An antibody binding this site on the DUF7241 domain-containing protein has a mixed chemical problem to solve. The surface is mostly loops, with exposed hydrophobic side chains among acidic and basic ones, so covering the greasy parts also means taking water away from charges.

The target sequence is: MSDADTARRNGWTVGTRLASDEGRGETIIEITAIGEEHVLAKTISHAGRPAPYGESLWTFVCRDWREVPR

The starting antibody Fv is: VH: EVQLVQSGAEVKKPGASVKVSCKASGYTFTRYGISWVRQAPGQRLEWMGYIFIKLNLIKYNEKFTGRVTITRDTSASTAYMELSSLRSEDTAVYYCARTIPGTGDGRGTIMDYWGQGTLVTVSS VL: DIQMTQSPSSLSASVGDRVTITCRASQDISPFLNWYQQKPGKAPKLLLYYADYLESGVPSRFSGSGSGTDYTLTISSLQPEDFATYFCQQSNGGTKTFGGGTKVEIK

This is the structural model for those sequences.
């Protein structure tokens, strides 16, 4: 199942914010595009600090992601 | 507690191959990657490649093209690195390291827990 | 490949000294610069990630700074257990590369 399929199955759309924490503090991303197979997102914050990481491809399969408010 | 335990030291002749194992415990093996890094005596660390376990997604340092193979056995929580056509300059300590995913395009990975290292000696 | 130039290659310092180690990348890697400590005969230990995030369990006397191509590791008050070799490592490229290391020795 592709990352785009994962987003569609969960009802995630452009502008959806997702959080995960793999033990180094919470990472929050925002979906910026959903293609046929791939998802682009930008990083909003990491460990409570604004994150300057720009838009890139993301994969959801390596972490537990939950939707969070803007 | 996260542990990575590597197979024991090896002595090889030029032209042979070596396969080093890295058994993980203390975490969900399939949620992370494993990187392989070597260090020749007195030299800097040299990244050889990584595997992200669940996807079986493998990236190699092109310096080793055709000589390195990274694999995993998810049922044994074990990753492997095989280096073929060994030369004397491949004498090094080989480390495995648990790898935190970065961005989806492979940037921003972090090697947070390291195995104890495996000395591979290549001599004629 | 992104080349990492680390300076100095070695330094001698006393307990209590402030130590500064620099790392320069051949291109912009911001913020994907990690720092490792390595003692003789041991595997590297992660100290900082993404330039200035402190790894859990690492003492607060370690700090990082920098962006773009220029990065600095600072030890504010050197302790006996800090005598080691320190490496920077970039994670911006597809091929990950390390600096040549800085050996911190007792004066």
């Amino acid at each position: 199942m592709s990352d785009a399929d994962t987003a569609r199955r969960n009802g995630w759309t452009v502008g959806t914010r997702l959080a995960s924490d793999e033990g180094r503090g919470e990472t929050i991303i925002e979906i910026t595009a959903i293609g046929e197979e791939h998802v682009l997102a930008k990083t909003i914050s990491h460990a409570g600090r604004p994150a300057p990481y720009g838009e890139s491809l993301w994969t959801f399969v390596c972490r537990d992601w939950r939707e969070v408010p803007r | 507690e996260v542990q990575l335990v590597q197979s024991g030291a090896e002595v090889k002749k030029p032209g042979a191959s070596v396969k080093v194992s890295c058994k993980a415990s203390g975490y969900t093996f399939t949620r992370y990657g494993i990187s392989w890094v070597r260090q020749a005596p007195g030299q800097r660390l040299e990244w050889m490649g990584y595997i992200f376990i669940k996807l079986n997604l493998i990236k190699y340092n092109e310096k080793f093209t055709g000589r390195v193979t990274i694999t995993r056995d998810t049922s044994a929580s074990t990753a492997y690195m095989e280096l073929s056509s060994l030369r004397s300059e491949d004498t090094a300590v080989y480390y495995c390291a648990r790898t935190i995913p970065g961005t989806g395009d492979g940037r921003g990975t972090i090697m947070d827990y390291w195995g104890q290292g495996t000395l591979v000696t290549v001599s004629s | 490949d992104i080349q990492m130039t680390q300076s100095p290659s070695s330094l001698s310092a006393s307990v209590g000294d402030r130590v500064t180690i620099t790392c320069r990348a051949s291109q912009d890697i911001s913020p994907f610069l990690n720092w490792y400590q390595q003692k003789p005969g041991k595997a590297p230990k992660l100290l900082l990630y993404y330039a200035d995030y402190l790894e859990s369990g690492v003492p607060s006397r370690f700090s990082g700074s920098g962006s773009g191509t220029d990065y600095t590791l600072t030890i504010s008050s050197l302790q006996p257990e800090d005598f080691a070799t320190y490496f920077c490592q970039q994670s911006n490229g597809g091929t990950k590369t390390f600096g040549g290391g800085t050996k911190v020795e007792i004066k």

Nothing here comes from an assay: all structures and effects on binding are computed predictions. Antibody residues carry HC or LC for the heavy or light chain, and unprefixed residues belong to the target. Numbering is sequential along each chain. Each variant is built on the best design so far, which I call the template.

## Variant 1: HC Lys54Ile/Asp105Tyr

HC Lys54 in CDR-H2 only grazes Val61, and HC Asp105 in CDR-H3 hardly reaches Ser56 and Leu57. Relative to the starting design, these replacements make the Fv a far better predicted binder, and this becomes the template.

HC Ile54 rests against Val61, while HC Tyr105 lies along Leu57, Trp58 and Thr59 and hydrogen-bonds to His38. Backbone pairing shifts too, from HC Gly104 with Leu57 to HC Thr103 with Thr59. Exchanging charges for side chains that cover hydrophobic surface probably helps, though this pair cannot apportion the credit.

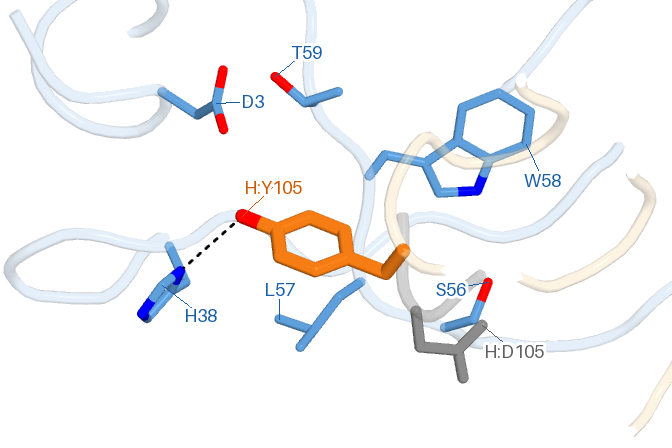
HC Asp105Tyr is shown with the old side chain gray, the new one orange and target residues, including His38, Leu57, Trp58 and Thr59, blue. Here and below, any dashes link polar atoms that lie close in one sampled model; some don't hold up in repeat predictions, and the text doesn't count them.

## Variant 2: HC Pro101Val

HC Pro101 in CDR-H3 sits against Cys62. The way I see it, valine here is a non-event for predicted binding, and the template stays.

Valine keeps the Cys62 contact, so either small nonpolar side chain seems adequate. Hydrogen bonds from HC Gly102 to Arg63 and HC Tyr105 to His38 disappear, while LC Tyr53 gains one to target Tyr53.

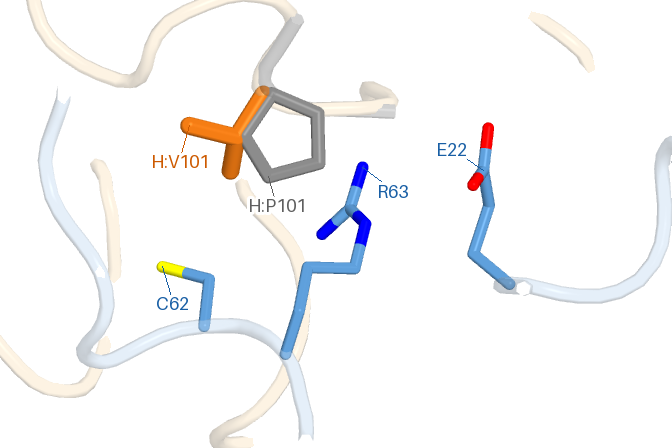
HC Pro101Val is shown with target Glu22, Cys62 and Arg63.

## Variant 3: HC Tyr105Trp/Asp112Trp

Let's talk about tryptophans in CDR-H3, replacing HC Tyr105, which touches His38 and Leu57 through Thr59, and HC Asp112, which forms a salt bridge with Arg24. They hurt predicted binding badly and are dropped.

The complex cannot be modelled reliably, so there are no new contacts to read. Added bulk and the missing acid are both plausible causes.

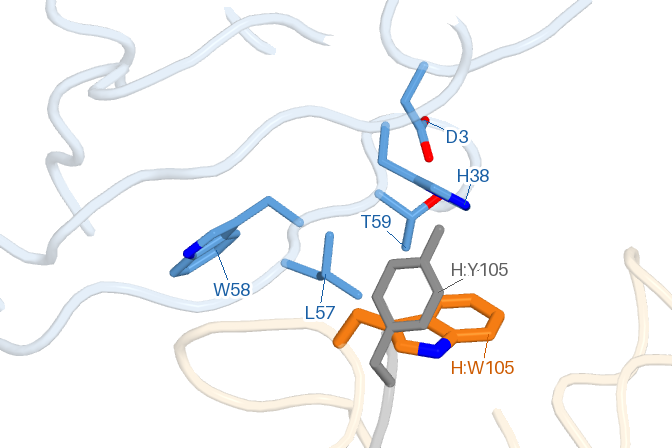
HC Tyr105Trp is shown with target His38, Leu57, Trp58 and Thr59.

## Variant 4: HC Arg31Glu/Tyr105Trp

HC Arg31 in CDR-H1 pairs with Asp64, while HC Tyr105 covers the patch around Trp58. The prediction classes this variant as strongly affinity-reducing, so the template stands.

HC Glu31 merely brushes Cys62, HC Trp105 scarcely meets Leu57, and the backbone bonds to Thr59 and Arg63 vanish. Asp64 probably repels the new acid, and the indole may fit poorly, but neither effect is isolated.

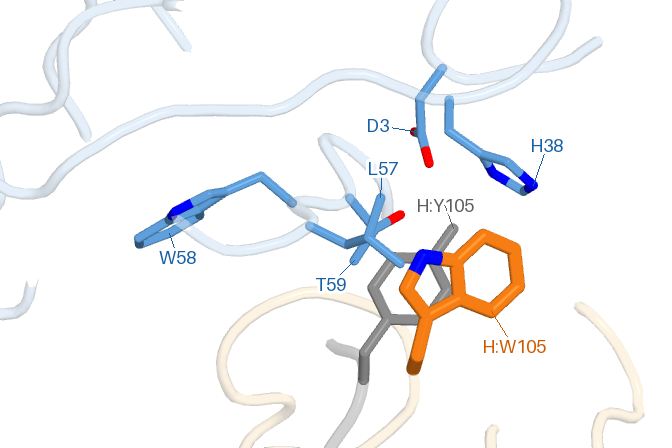
HC Tyr105Trp appears beside target Asp3, His38 and Leu57 through Thr59.

## Variant 5: HC Asp112Tyr

HC Asp112 both leans on Arg24 and pairs with its charge. Modelled binding strength for the tyrosine variant seems lower than for the template, and it is set aside.

The ring still touches Arg24, but the salt bridge is gone, as is the hydrogen bond from HC Tyr105 to His38. I infer that contact alone cannot substitute for a countercharge here.

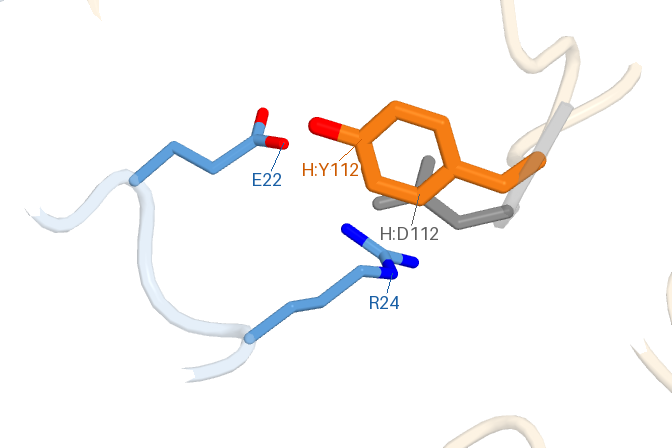
HC Asp112Tyr is shown with target Glu22 and Arg24.

## Variant 6: LC Tyr53Arg

LC Tyr53 in CDR-L2 hydrogen-bonds to the His46 backbone and nestles against His46, Ala47 and Arg49. With arginine there, predicted affinity decreases sharply from the template, which is kept.

No dependable binding geometry emerges. Losing the ring while bringing a positive charge toward Arg49 is a likely explanation.

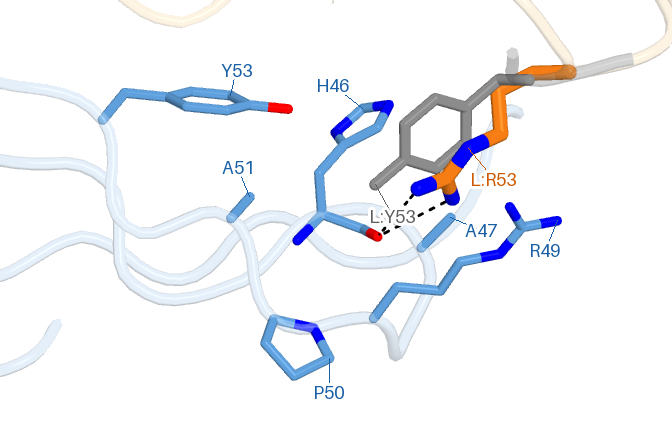
LC Tyr53Arg is shown with target His46, Ala47 and Arg49.

## Variant 7: LC Tyr50Arg/Tyr53Asp

In CDR-L2, LC Tyr50 contacts target Tyr53, and LC Tyr53 holds His46, Ala47 and Arg49. Relative to the template, replacing both makes the Fv a far poorer predicted binder, and neither replacement is kept.

Again the placement is too uncertain to interpret. An acid might seem a good match for Arg49, but both variants that make LC Tyr53 charged fare badly, suggesting that its ring matters. LC Tyr50Arg may add its own cost.

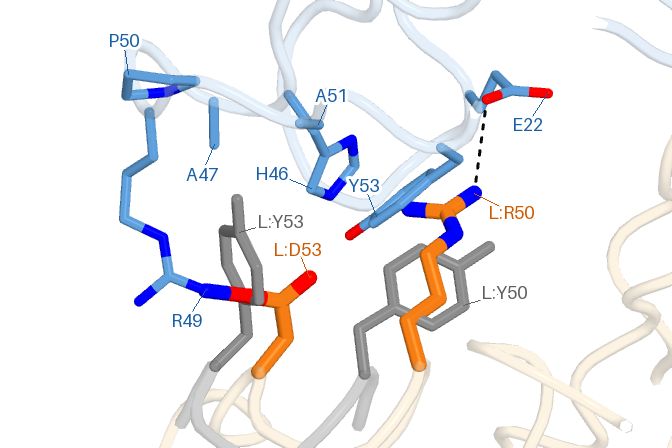
LC Tyr50Arg/Tyr53Asp is shown with target His46, Arg49 and Tyr53.

## Variant 8: HC Arg107Asn/Ile110Val

Both CDR-H3 residues make only glancing contact, HC Arg107 with Glu55 and Ser56, and HC Ile110 with Arg24. As I read the prediction, the pair is a loss for binding, so it goes no further.

Neither shorter side chain keeps a steady contact, and HC Tyr105 loses its His38 bond. Longer-range attraction between HC Arg107 and target Glu55 may matter, though such faint contacts explain little.

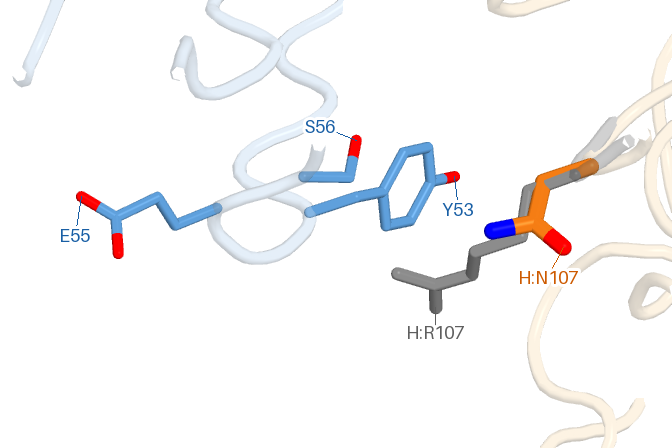
HC Arg107Asn is shown with target Tyr53, Glu55 and Ser56.

## Variant 9: HC Tyr113Pro/LC Phe32Tyr

Let's take HC Tyr113, which ends CDR-H3 without a lasting target contact, and LC Phe32 in CDR-L1, which lies against target Tyr53. Replacing them doesn't appreciably change predicted binding, and the template stays.

HC Pro113 remains out of contact, and LC Tyr32 only skims target Tyr53. LC Tyr49 gains packing with His46 as HC Asp112 loses packing with Arg24, so small shifts may cancel.

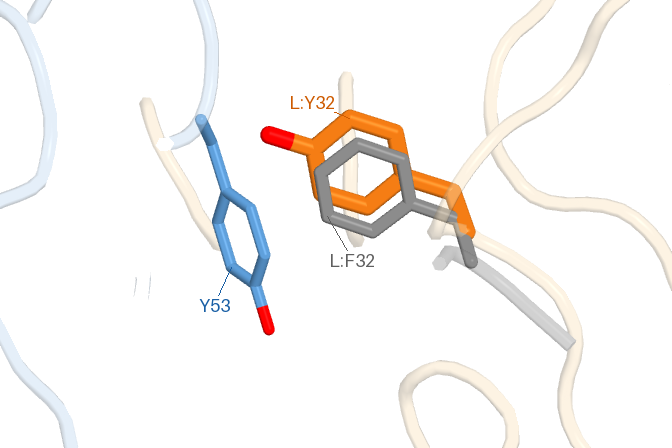
LC Phe32Tyr is shown with target Tyr53.

## Variant 10: HC Tyr32His/LC Asp52Tyr

HC Tyr32 in CDR-H1 just reaches Glu22, and LC Asp52 in CDR-L2 forms a salt bridge with Arg49. The computed classification is affinity-reducing, and the pair is discarded.

HC His32 has no stable contact, while LC Tyr52 lies against Arg49 without balancing its charge. This resembles HC Asp112Tyr, so I suspect the lost salt bridge, although the histidine could contribute.

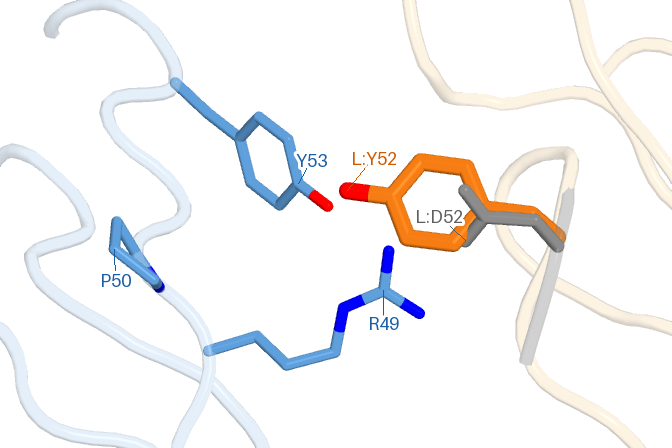
LC Asp52Tyr is shown with target Arg49, Pro50 and Tyr53.

## Variant 11: HC Pro101Val/Tyr105Asp

HC Pro101 touches Cys62, and HC Tyr105 spans His38 and Leu57 through Thr59. Predicted binding strength for this variant seems lower than for the template, which stays.

HC Asp105 hydrogen-bonds to Ser56 and touches Leu57 but gives up Trp58 and Thr59. Backbone pairing returns to its starting arrangement, and the HC Val101 backbone bonds to Arg63. Since the valine alone is neutral, the loss probably comes from removing the tyrosine.

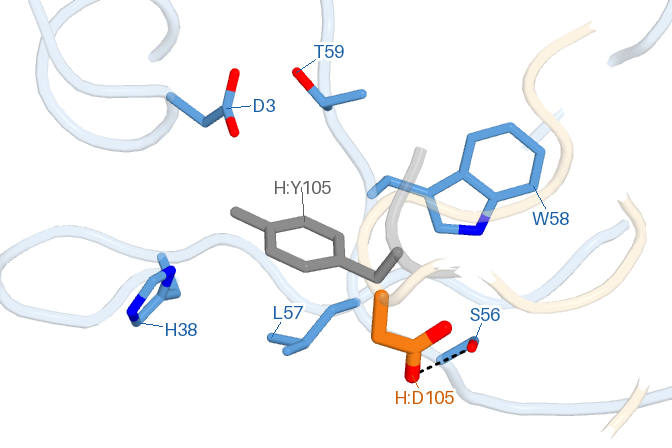
HC Tyr105Asp is shown with target His38 and Ser56 through Thr59.

## Variant 12: HC Leu55Asn

HC Leu55 in CDR-H2 presses against Val61. Following its replacement with asparagine, predicted affinity increases, and this becomes the template.

HC Asn55 hardly meets Val61, and the hydrogen bonds from HC Gly102 to Arg63 and HC Tyr105 to His38 drop out. The contacts do not explain this gain. They do suggest that the His38 hydrogen bond is dispensable.

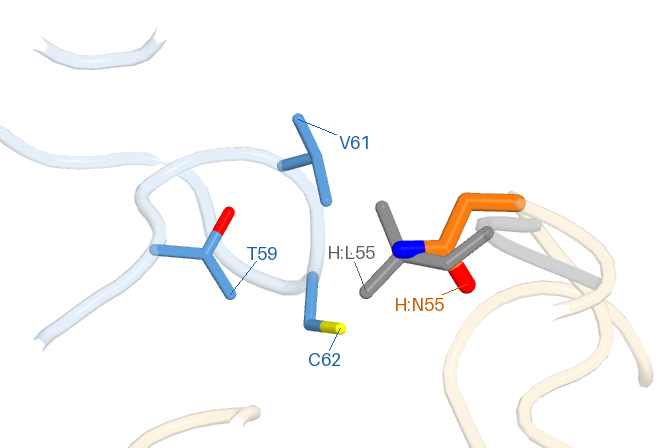
HC Leu55Asn is shown with target Thr59, Val61 and Cys62.

## Variant 13: HC Ile100Thr/Pro101Val

In this template's CDR-H3, HC Ile100 brushes Arg24 and Arg63, while HC Pro101 rests on Cys62 and Arg63. Together the replacements make the Fv a better predicted binder, and both enter the template.

HC Thr100 lightly touches Glu22 and Arg24, and HC Val101 keeps Cys62. The backbones of HC Val101 and HC Gly102 now hydrogen-bond to Glu22, HC Gly102 regains Arg63, and HC Tyr105 settles against His38. Removing proline frees a backbone NH, but valine alone is neutral in variant 2. Any benefit from it may therefore depend on HC Thr100 or HC Asn55.

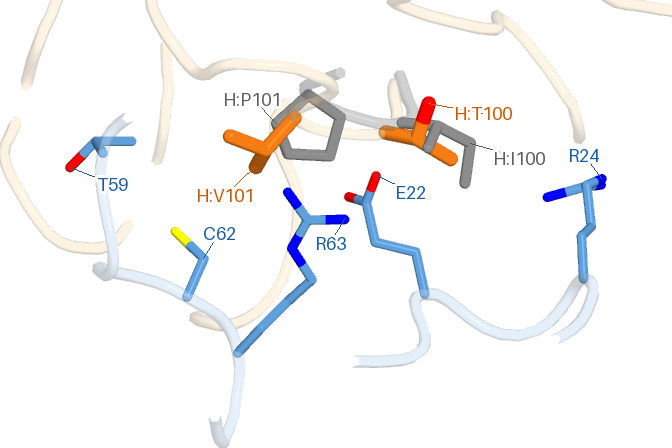
HC Ile100Thr/Pro101Val is shown with target Glu22, Arg24, Cys62 and Arg63.

## Variant 14: HC Asn55Leu/Ile110Leu

HC Asn55 is in marginal contact with Val61, as HC Ile110 is with Arg24. To my eye, this pair is a non-event for computed binding, and it is not kept.

Each leucine fits more closely against its partner, while HC Tyr32 loses a hydrogen bond to the Glu22 backbone. Restoring HC Leu55 has no clear cost here, so asparagine's advantage may depend on context.

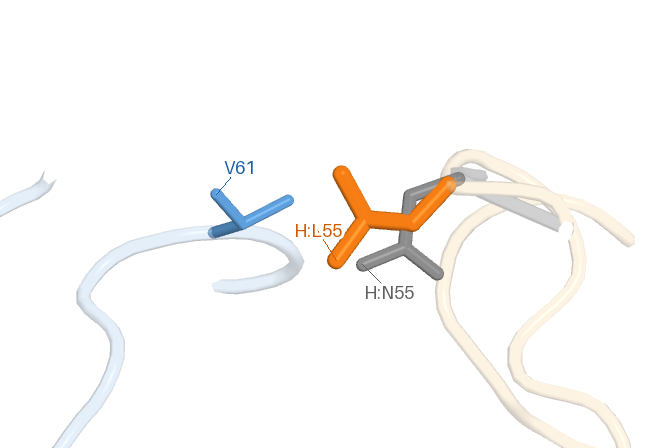
HC Asn55Leu is shown with target Val61.

## Variant 15: HC Gly104Ile/Ile110Leu

Let's look at CDR-H3 residues HC Gly104, which skims Thr59, and HC Ile110, which skims Arg24. Replacing them leaves expected binding about the same, and the template stands.

HC Ile104 contacts His38, Leu57 and Trp58 and pairs with the Leu57 backbone, while HC Leu110 meets Arg24. However, the loop loses its backbone bonds to Glu22 and Arg63. It appears to trade one set of interactions for another.

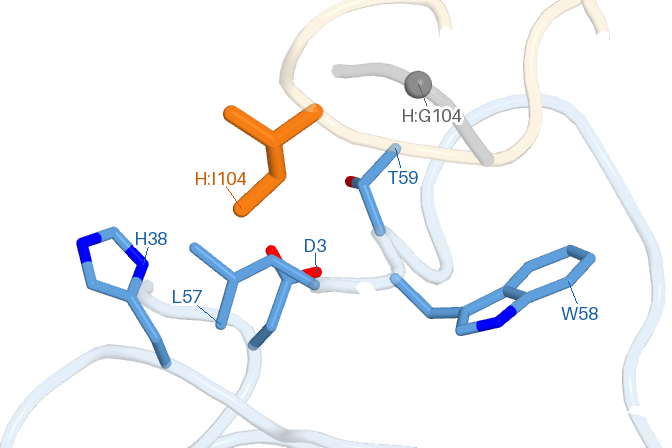
HC Gly104Ile is shown with target His38, Leu57, Trp58 and Thr59.

## Variant 16: HC Ile54Leu

HC Ile54 covers Val61 and Cys62. The prediction classes leucine as affinity-neutral, so isoleucine stays.

Leucine touches the same residues, suggesting that this spot accepts an aliphatic side chain of this size with either branching pattern.

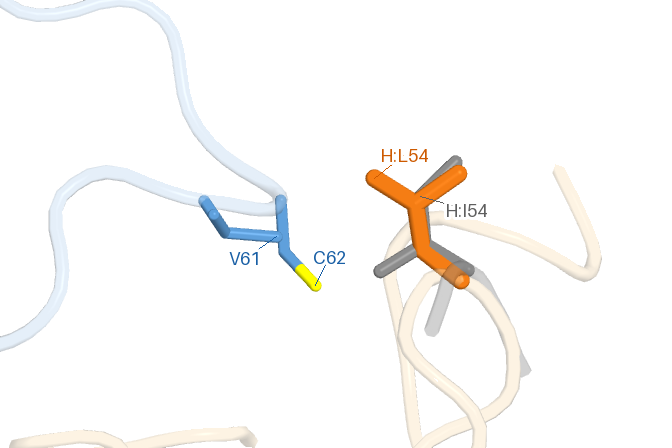
HC Ile54Leu is shown with target Val61 and Cys62.

## Variant 17: HC Arg107His/LC Glu55Arg

HC Arg107 lies against Ser56, and LC Glu55 in CDR-L2 forms a salt bridge with Arg24. Modelled binding strength seems lower than for the template, so neither replacement is retained.

Neither new side chain holds a steady contact. Reversing a charge beside Arg24 is the obvious suspect, but variant 8 also removes HC Arg107 and loses ground, so both may count.

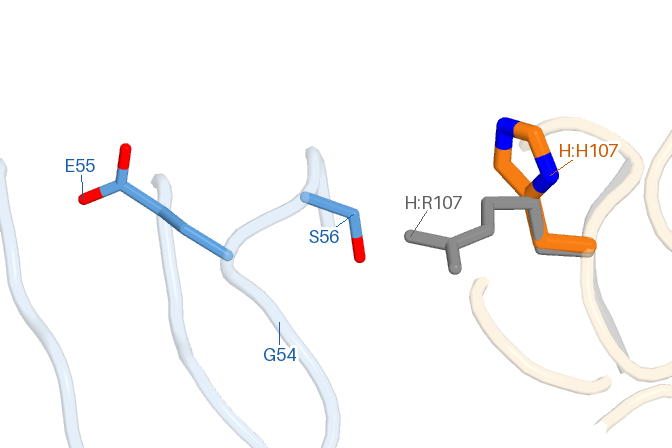
HC Arg107His is shown with target Gly54, Glu55 and Ser56.

## Variant 18: HC Ile110Leu

HC Ile110 has only a light touch on Arg24. With leucine alone, predicted affinity is maintained, and the template is unchanged.

Leucine sits closer to Arg24 and LC Phe32 contacts target Tyr53, but HC Tyr32 loses its Glu22 bond, perhaps offsetting them. This result also suggests that the accompanying replacements in variants 14 and 15 are roughly neutral.

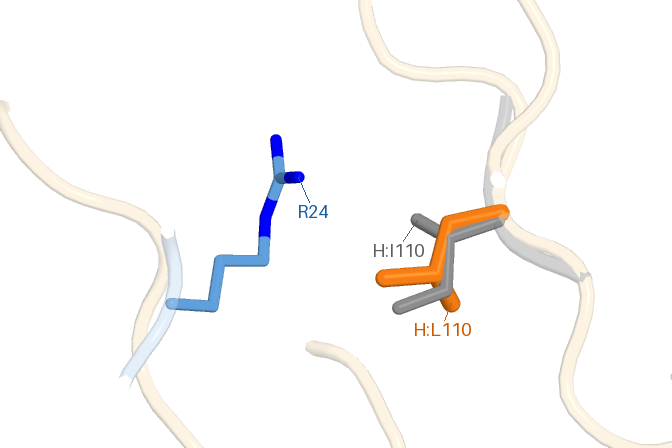
HC Ile110Leu is shown with target Arg24.

## What the target wants

The best design is variant 13, carrying HC Lys54Ile/Leu55Asn/Ile100Thr/Pro101Val/Asp105Tyr and the original light chain. It is predicted to bind far better than the start, with a confidently modelled interface.

Its sequence is: VH: EVQLVQSGAEVKKPGASVKVSCKASGYTFTRYGISWVRQAPGQRLEWMGYIFIINNLIKYNEKFTGRVTITRDTSASTAYMELSSLRSEDTAVYYCARTTVGTGYGRGTIMDYWGQGTLVTVSS VL: DIQMTQSPSSLSASVGDRVTITCRASQDISPFLNWYQQKPGKAPKLLLYYADYLESGVPSRFSGSGSGTDYTLTISSLQPEDFATYFCQQSNGGTKTFGGGTKVEIK

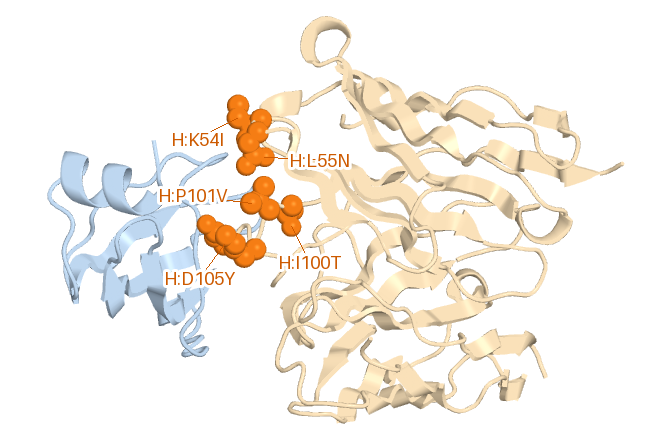
The final complex shows the target in pale blue and the binder in pale orange, with side chains that differ from the start as orange spheres.

The predictions favor tyrosine at HC 105 across Leu57, Trp58 and Thr59, isoleucine or leucine at HC 54 against Val61 and Cys62, and tyrosine at LC 53 beside His46 and Arg49. Around these, they favor complementary charges: HC Asp112 and LC Glu55 for Arg24, LC Asp52 for Arg49, and HC Arg31 for Asp64. Of these charged residues, only HC Asp112 is tested alone.

They also favor HC Thr100 and HC Val101 together, in a CDR-H3 whose backbone bonds to Glu22, Thr59 and Arg63, and probably the retention of HC Arg107. Asparagine at HC 55 helps in one background and seems interchangeable with leucine in another.

The changes to avoid, by these predictions, are trading salt bridges for aromatic contact, reversing paired charges, making LC 53 charged, and putting aspartate or possibly tryptophan at HC 105. Extra packing at HC 104 or HC 110 brings no predicted gain, so weigh each new contact against what the antibody gives up to make it.